# Design review: a nanobody against a DUF4406 domain protein from Corynebacterium

The target is a DUF4406 domain-containing protein from Corynebacterium, and the sequence shown may be one domain of it. The binder is a nanobody, a single antibody domain that usually makes much of its contact through three loops, CDR1 to CDR3. Both chains are numbered sequentially, so binder numbers do not follow an antibody numbering scheme.

Target: MTQIAMYLAGPMTGIPEYNYPTFHAAANKFRAAGYTVLSPAEDEYESQLTAPLPENAEHKYDHYLRLGIEKLLKADAVHMLQGWQSSAGATLEHDIAQKLRLAITYEEPPAS

Starting design: EVQLVESGGGLVQAGGSLRLSCVASGITVEDSQLAWYRQPPGNERDWVATILGRVILYADSVKGRFTVSRDNAKNTLYLQMNSLEPEDTATYYCWDIDNDIWGQGTLVTVSS

Structure prediction before any mutation:
């Protein structure tokens, strides 16, 4: 059977360590459960670390958002980390996931 | 109007099995993104499983013991729970993610 690929979405900007520890913990948990995990916190290998960053901070944001969307398009499901509602990038990814009919899981379900 | 009604909870011995039902109206379970969550006494709701189309996702703690299925003719979502442990004691809820509608819950108590 094809392994289910799960994208992790959540807030990064404005959180200590860009919230990477939260992303890594979730990735470890889902991988232990047998899922393939696509995480924006794991694009630190040579091409991302050495990829030319835009000179403008505005374009740096666009660059990372595009990388995240590319992963999302490869996913079967998306896991929304705590605090995702306050993140413009994560809320955009959530909207895309809904429109593409990807399965969505939530670390904390929204209050009704 | 979307409504979800859970049933099938009860008292069961550790190691036992139980099947929960979530009967839906106002939506079609075959076409909907639905989830099972559980709330242990005195704790927050925890994710159990999510289903959309052919994609079924399970929390690490239940994977291999719990199985989600649908009966489209009865418009019903099931949660088959095997090898139950006292830690599975909780109120189990069915959630329609897109409409943000929860059922009233069904209590499962697993005794040692």
């Amino acid at each position: 059977m094809t392994q289910i690929a799960m994208y992790l979405a959540g807030p990064m900007t404005g959180i200590p360590e860009y919230n990477y520890p939260t992303f890594h913990a979730a990735a470890n948990k889902f991988r232990a459960a047998g899922y393939t995990v696509l995480s924006p916190a794991e694009d630190e290998y040579e091409s991302q670390l050495t990829a030319p960053l835009p000179e403008n901070a505005e374009h740096k944001y666009d660059h990372y958002l595009r990388l995240g969307i590319e992963k999302l398009l490869k996913a079967d499901a998306v896991h929304m980390l705590q605090g995702w509602q306050s993140s413009a990038g994560a809320t955009l990814e959530h909207d895309i996931a809904q429109k593409l009919r990807l399965a969505i899981t939530y670390e904390e379900p929204p209050a009704s | 109007e979307v409504q979800l009604v859970e049933s099938g909870g009860g008292l069961v011995q550790a190691g036992g099995s139980l099947r929960l039902s979530c009967v839906a109206s106002g939506i079609t379970v075959e076409d909907s993104q639905l989830a099972w969550y559980r709330q242990p006494p005195g704790n927050e709701r925890d994710w159990v499983a999510t289903i959309l189309g052919r994609v079924i996702l399970y929390a690490d703690s239940v994977k291999g013991r719990f199985t989600v299925s649908r009966d489209n003719a009865k418009n019903t979502l099931y949660l088959q729970m095997n090898s139950l442990e006292p830690e599975d004691t909780a109120t189990y809820y069915c959630w329609d993610i897109d409409n943000d509608i929860w059922g009233q819950g069904t209590l499962v108590t697993v005794s040692s």

All structures and outcomes here are computed: each effect is a structure prediction model's rating of the interface, and no experiment has confirmed any of them.

## How the starting design sits

In the model, the binder covers a largely nonpolar surface built from several target strands, a nearby helix and the chain's C-terminal tail. CDR2 lies across the strands, with binder Leu57 against target Ile4, Met6, Tyr35, Ala77 and Thr105, and Leu52 against Arg101, Leu102 and Ala103. In CDR1, the side chain of Gln33 hydrogen-bonds to the backbone of target Ile104.

CDR3 faces the tail. Its Trp95 rests on target Tyr106, Pro109 and Pro110, while Ile97 also meets Tyr106. Framework residues frame the site: Trp47 lies against target Phe30 and Thr105, and Lys63 reaches the backbone of Ala33. Binder Glu44 sits near target Glu108, a pairing of two negative charges.

This design is the first reference. Each step is compared with the reference of the moment, which changes only when a variant is predicted to do better.

## CDR1 and the tail end of CDR3

Step 1 combines p.Asp31Thr in CDR1 with p.Asp100Asn in CDR3, and predicted binding is stronger. The pair becomes the new reference. Residue 31 hydrogen-bonds to target Arg101 through its own backbone, and does so before and after the change. Asp100 makes only slight contact with target Ala111 and Ser112, whereas the Asn100 side chain hydrogen-bonds to the backbone of Ala111. A neutral amide may suit this tail better than a negative charge, but the two substitutions are not separated, so neither can claim the gain.

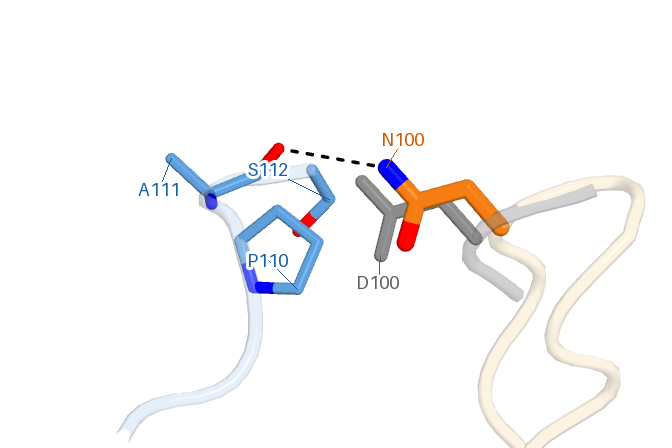
Close-up of p.Asp100Asn, with the old side chain in gray, the new one in orange and target residues Pro110, Ala111 and Ser112 in blue. Only one of the repeated predictions is pictured each time, with dashes for its possible hydrogen bonds; some don't hold up in repeat predictions, and the text doesn't count them.

## The middle of CDR3, facing Tyr106

Step 2 joins p.Ile56Asn in CDR2 to p.Ile97Tyr in CDR3; the modelled interaction gets weaker, and the reference stays. Ile56 has a light touch on target Ile4 and Tyr35, and Asn56 keeps only the Ile4 part. Tyr97 actually gains contact, lying against target Gln98, Ile104 and Tyr106 and hydrogen-bonding to Gln98 and Tyr106. Elsewhere, binder Tyr37 loses its hydrogen bond to the backbone of Tyr106, and Trp95 moves off Pro109. These losses may offset what Tyr97 gains, though the contacts do not settle it or show which substitution is responsible.

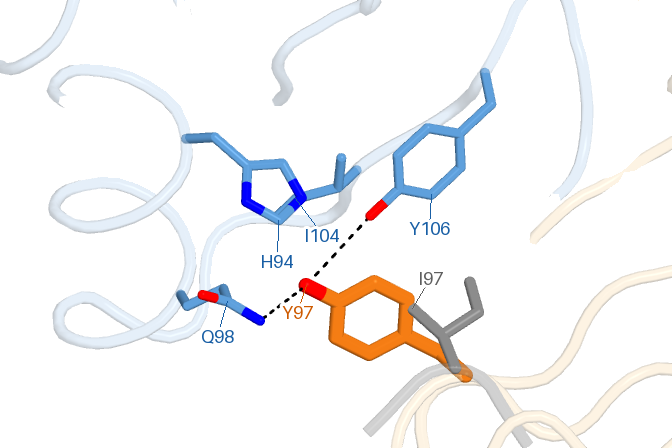
Close-up of p.Ile97Tyr with target residues His94, Gln98, Ile104 and Tyr106.

Step 3 makes a single substitution at the same CDR3 position, p.Ile97His. This variant is predicted to bind more tightly and becomes the reference. Ile97 meets only target Tyr106; His97 lies against Gln98, Ile104 and Tyr106 and hydrogen-bonds to Tyr106. The modelled gain comes even though Tyr37 loses its hydrogen bond to the Tyr106 backbone and Leu57 loses contact with Thr105. A likely reason is that histidine offers both a flat aromatic ring and a polar group to a neighborhood that has uses for each.

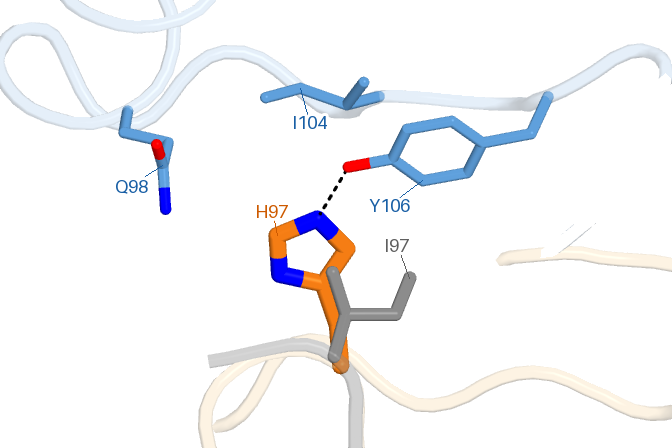
Close-up of p.Ile97His with target residues Gln98, Ile104 and Tyr106.

Step 4 changes two neighbors in CDR3, p.His97Asp and p.Asp98Tyr. Predicted binding is weaker, so His97 and Asp98 remain. Asp97 still hydrogen-bonds to target Tyr106 but no longer reaches Gln98 or Ile104. At the next position, Asp98 forms a salt bridge with target Arg101 in the reference; Tyr98 gives that up and instead contacts Gln98, including a hydrogen bond to its backbone. Losing both the ring at 97 and the charge pairing at 98 plausibly hurts, but their shares cannot be told apart.

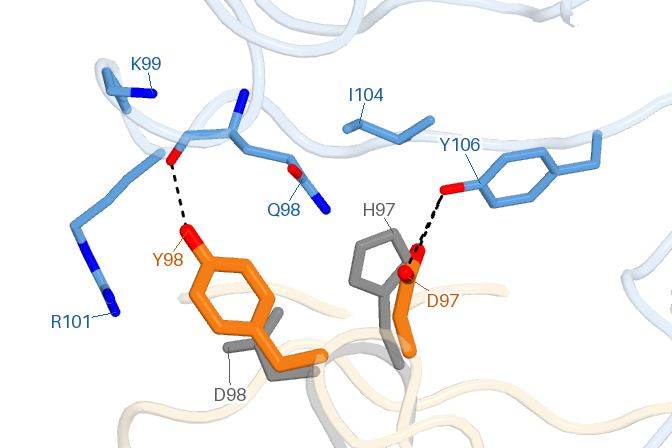
Close-up of p.His97Asp and p.Asp98Tyr with target residues Gln98, Lys99, Arg101, Ile104 and Tyr106.

## CDR2 on the strands, and the tip of CDR3

Step 5 pairs p.Thr31Ser in CDR1 with p.Leu57Phe in CDR2, and the modelled interaction becomes far weaker. The reference is kept. Ser31 preserves the backbone hydrogen bond to target Arg101. Leu57 sits among Ile4, Met6, Tyr35 and Ala77, while Phe57 loses Ile4 and leans on Ala103 instead. The larger, rigid ring may fit this nonpolar spot poorly, although the pairing leaves the cause open.

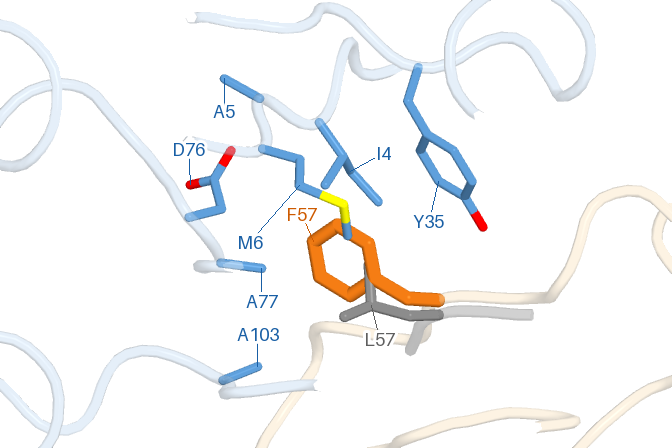
Close-up of p.Leu57Phe with target residues Ile4, Ala5, Met6, Tyr35, Asp76, Ala77 and Ala103.

Step 6 is p.Leu52Met, also in CDR2, and predicted binding is essentially unchanged; the reference stands. Leu52 rests on target Arg101, Leu102 and Ala103, and Met52 keeps the first and last of these. The salt bridge between binder Asp98 and Arg101 also disappears from the model. One nonpolar side chain replaces another of similar size, which may be why so little changes.

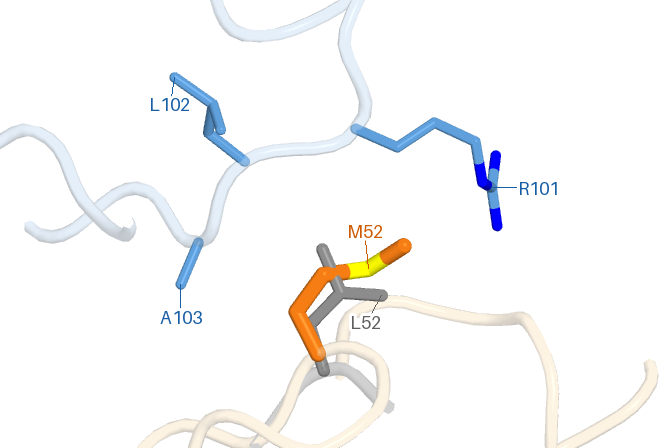
Close-up of p.Leu52Met with target residues Arg101, Leu102 and Ala103.

Step 7 places two isoleucines in CDR3, p.Asp98Ile and p.Asn100Ile. The variant is predicted to bind far more weakly and is not carried forward. In the reference, Asp98 pairs with the positive charge of target Arg101, and the Asn100 side chain hydrogen-bonds to the Ala111 backbone. Isoleucine can do neither, and the model no longer places these residues with confidence. The loss of polar partners is a reasonable explanation, shared between two substitutions that are not tested singly here.

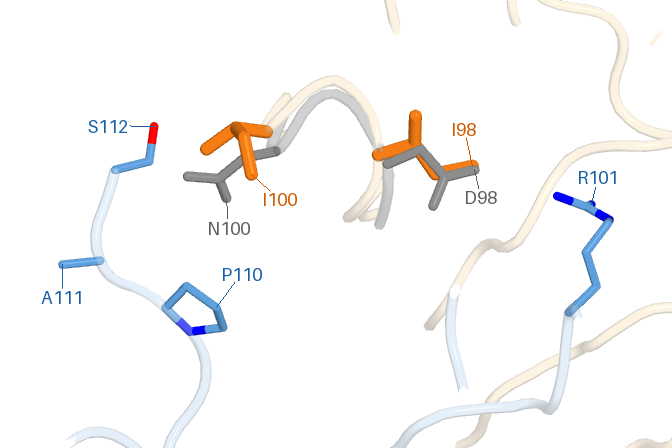
Close-up of p.Asp98Ile and p.Asn100Ile, laid onto the earlier design's pose, with target residues Arg101, Pro110, Ala111 and Ser112.

Step 8 returns to CDR2 with p.Leu52Trp, and predicted binding holds level, leaving the reference in place. Trp52 keeps all three of leucine's neighbors, Arg101, Leu102 and Ala103, and its side chain adds a hydrogen bond to the Arg101 backbone. Meanwhile, Thr31 loses its own backbone hydrogen bond to Arg101. The new contact and the lost one may roughly cancel.

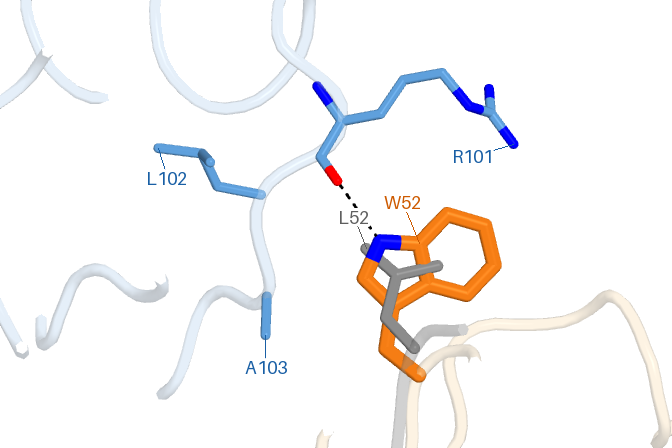
Close-up of p.Leu52Trp with target residues Arg101, Leu102 and Ala103.

## CDR1 position 31 and the breadth of CDR2

Step 9 is p.Thr31Ile in CDR1, with no real change in predicted binding and no change of reference. The hydrogen bond to target Arg101 comes from the backbone of residue 31, and it survives. A nonpolar side chain in place of a polar one probably matters little when the modelled contact does not depend on it.

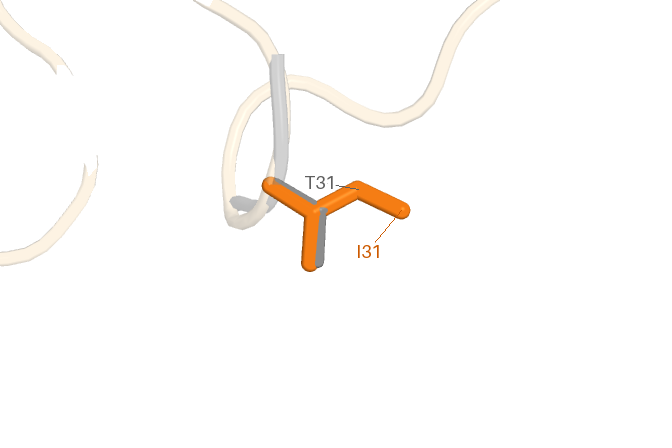
Close-up of p.Thr31Ile, where no target residue is close enough to be drawn.

Step 10 is p.Leu57Gly in CDR2, on its own. Predicted binding is far weaker, and Leu57 stays in the reference. Glycine has no side chain to set against target Ile4, Met6, Tyr35 and Ala77, and the model cannot place the residue confidently. Losing that nonpolar contact is the likely cause.

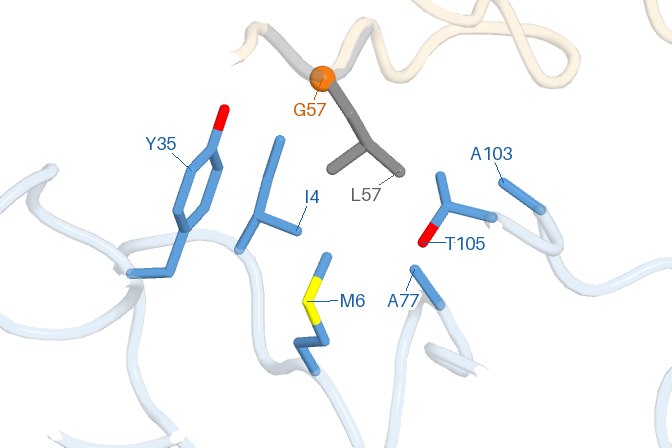
Close-up of p.Leu57Gly, laid onto the earlier design's pose, with target residues Ile4, Met6, Tyr35, Ala77, Ala103 and Thr105.

Step 11 is p.Leu52Tyr, and the modelled interaction is about as strong as before, so the reference does not move. Tyr52 keeps leucine's contacts with Arg101, Leu102 and Ala103. Two links to Arg101 vanish, the backbone hydrogen bond from Thr31 and the salt bridge from Asp98, while Val55 regains contact with Ala103. Why those losses cost nothing overall is not clear from the contacts.

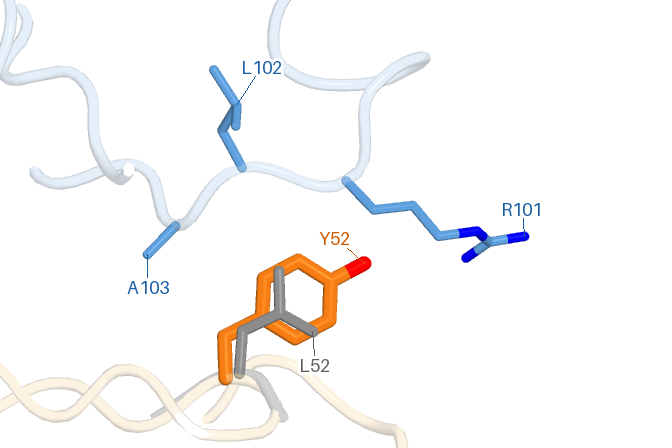
Close-up of p.Leu52Tyr with target residues Arg101, Leu102 and Ala103.

Step 12 is p.Tyr58Phe, at the end of CDR2, and predicted binding stays about the same. The reference keeps Tyr58. The substitution removes only a hydroxyl group, and the hydrogen bond to target Tyr35 comes from the binder's backbone, so it is still there. That hydroxyl seems to contribute little.

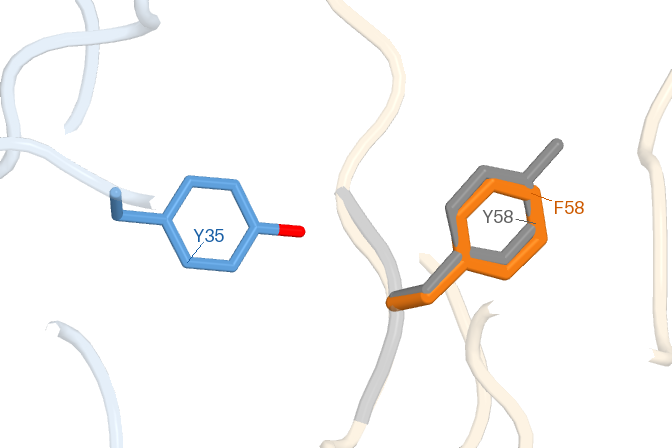
Close-up of p.Tyr58Phe with target residue Tyr35.

Step 13 is p.Thr50Tyr, at the start of CDR2, and the variant is predicted to bind far more weakly; it is set aside. Thr50 lightly grazes target Ala103, Ile104 and Thr105. Tyr50 makes a fuller contact with Thr105, but binder Lys63 loses its contact with the Ala33 side chain. The much larger side chain may be too bulky for this central position.

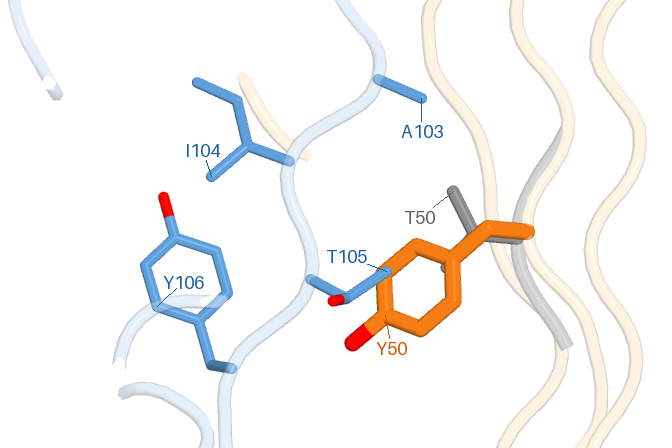
Close-up of p.Thr50Tyr with target residues Ala103, Ile104, Thr105 and Tyr106.

## CDR3 positions 97 and 100 against the tail

Step 14 combines p.His97Ile with p.Asn100Met, and predicted binding is weaker, so the reference holds. Ile97 keeps only faint contact with target Ile104 and Tyr106. Met100 trades the hydrogen bond to the Ala111 backbone for contact with Pro110. Step 3 has already compared isoleucine and histidine at 97, in histidine's favor, so that half alone could account for the loss; the effect of Met100 remains unknown.

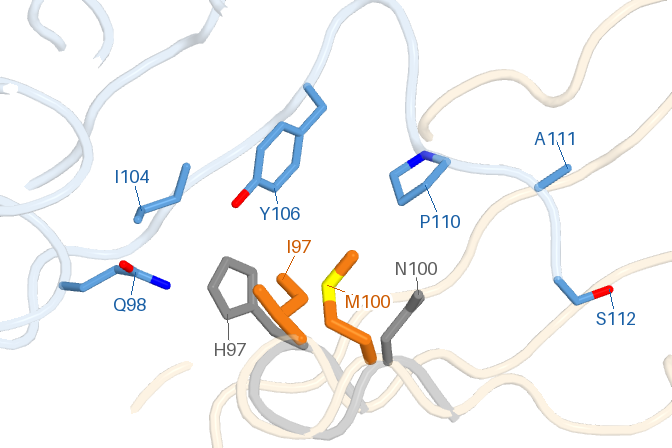
Close-up of p.His97Ile and p.Asn100Met with target residues Gln98, Ile104, Tyr106, Pro110, Ala111 and Ser112.

Step 15 is p.His97Leu alone, and the modelled interaction gets weaker. His97 stays. Leu97 still rests on target Ile104 and Tyr106 but loses Gln98 and the hydrogen bond to Tyr106. The missing polar group is a likely reason, since leucine can fill space but cannot hydrogen-bond through its side chain.

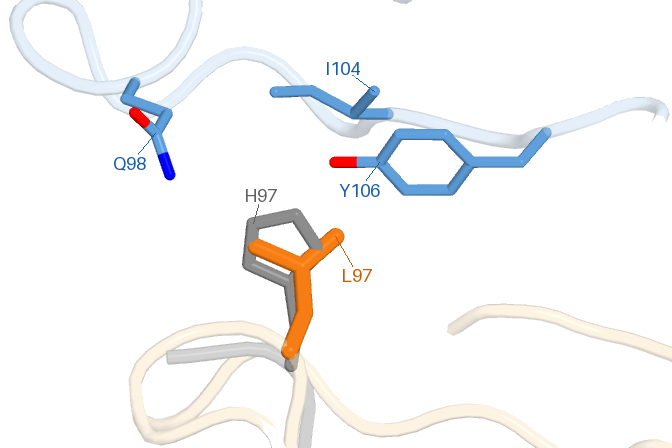
Close-up of p.His97Leu with target residues Gln98, Ile104 and Tyr106.

## CDR2 again, with Trp95 and CDR1

Step 16 pairs two CDR2 neighbors, p.Ile56Asn and p.Leu57Tyr, and predicted binding is far weaker; the reference is unchanged. Asn56 keeps a slight touch on target Ile4. Tyr57 retains Ile4 and Ala77 and reaches Ala103, but leaves Met6 and Tyr35. Binder Tyr37 and Trp102 gain hydrogen bonds to the target backbone, which evidently do not compensate. A bulkier, more polar side chain at 57 may suit the nonpolar patch badly, though Asn56 could share the blame.

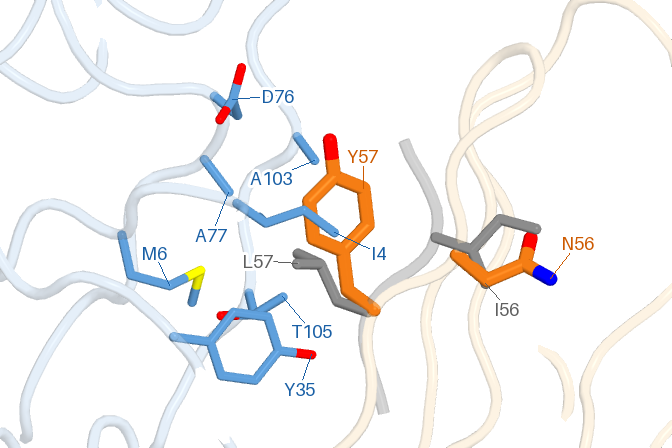
Close-up of p.Ile56Asn and p.Leu57Tyr with target residues Ile4, Met6, Tyr35, Asp76, Ala77, Ala103 and Thr105.

Step 17 joins p.Val55Met in CDR2 to p.Trp95Lys in CDR3. The modelled interaction is far weaker, and neither substitution is kept. Met55 settles against target Asp76, where Val55 has only light contacts. Trp95 lies on Tyr106 and Pro110; Lys95 has just a faint touch on Pro109 and Pro110, and His97 loses its hydrogen bond to Tyr106. Replacing a broad aromatic surface with a charged chain is the more obvious liability, but the steps do not isolate it.

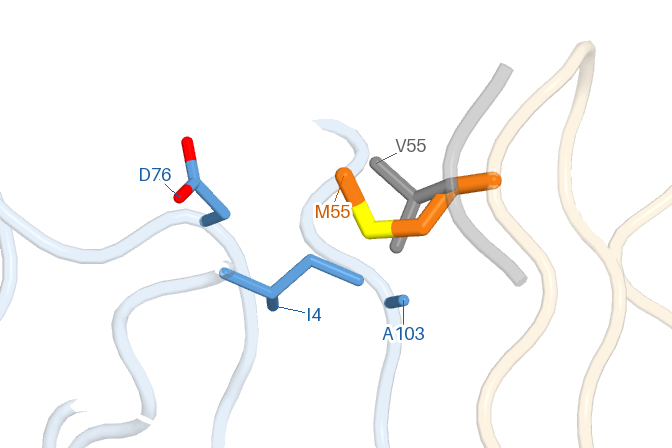
Close-up of p.Val55Met with target residues Ile4, Asp76 and Ala103.

Step 18 is p.Thr31Gly in CDR1, and predicted binding is about the same, so Thr31 remains. The backbone hydrogen bond to target Arg101 persists without any side chain, consistent with the side chain playing little part.

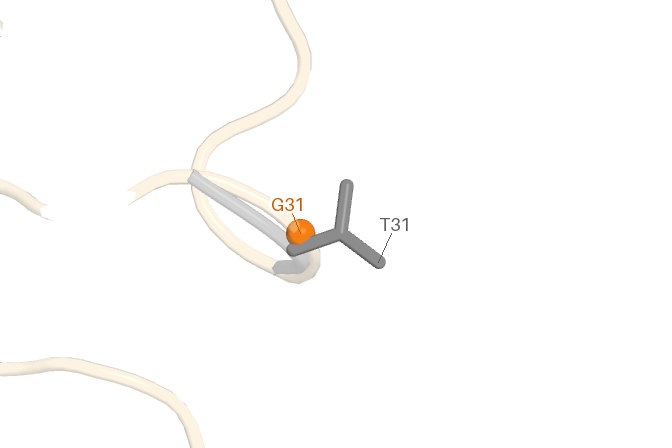
Close-up of p.Thr31Gly, where no target residue is close enough to be drawn.

## The design that results

The best design is the one set in step 3. It differs from the start by p.Asp31Thr, p.Ile97His and p.Asp100Asn, and is predicted to bind far more tightly than the start, with moderate confidence in the modelled interface.

Final design: EVQLVESGGGLVQAGGSLRLSCVASGITVETSQLAWYRQPPGNERDWVATILGRVILYADSVKGRFTVSRDNAKNTLYLQMNSLEPEDTATYYCWDHDNNIWGQGTLVTVSS

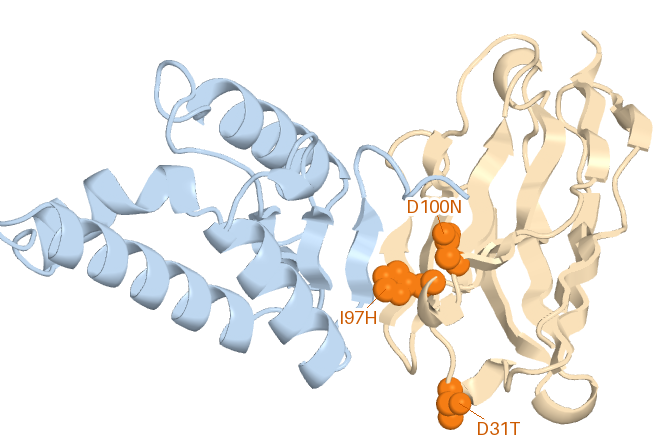
The whole final complex, with the target in pale blue, the binder in pale orange and the side chains that differ from the start as orange spheres.

## What this target wants from a binder

The predictions favor a nonpolar core with a few well-placed polar contacts around it. At position 57, they favor leucine against target Ile4, Met6, Tyr35 and Ala77. Glycine alone is far weaker, and phenylalanine and tyrosine are also far weaker, each alongside another substitution. Position 50 favors a small side chain over tyrosine.

At position 97, histidine is favored over isoleucine and leucine in direct comparisons, probably because it combines a ring with hydrogen bonding near Tyr106. Tyrosine and aspartate appear only in weaker pairs, so they are less clearly excluded. Trp95 seems worth keeping for its aromatic contact with Tyr106 and the tail prolines, though the evidence against lysine comes from a pair.

Polar side chains look sensible at 98 and 100, near Arg101 and the Ala111 backbone, and two isoleucines there are best avoided. The Asp98 salt bridge deserves some caution, because it vanishes in two position 52 variants at no predicted cost.

Other positions offer freedom. Position 52 accepts leucine, methionine, tryptophan or tyrosine, position 58 accepts phenylalanine, and position 31 accepts threonine, isoleucine or glycine with little predicted change. These are natural places to adjust other properties of the binder, while 50, 57 and 97 call for more care.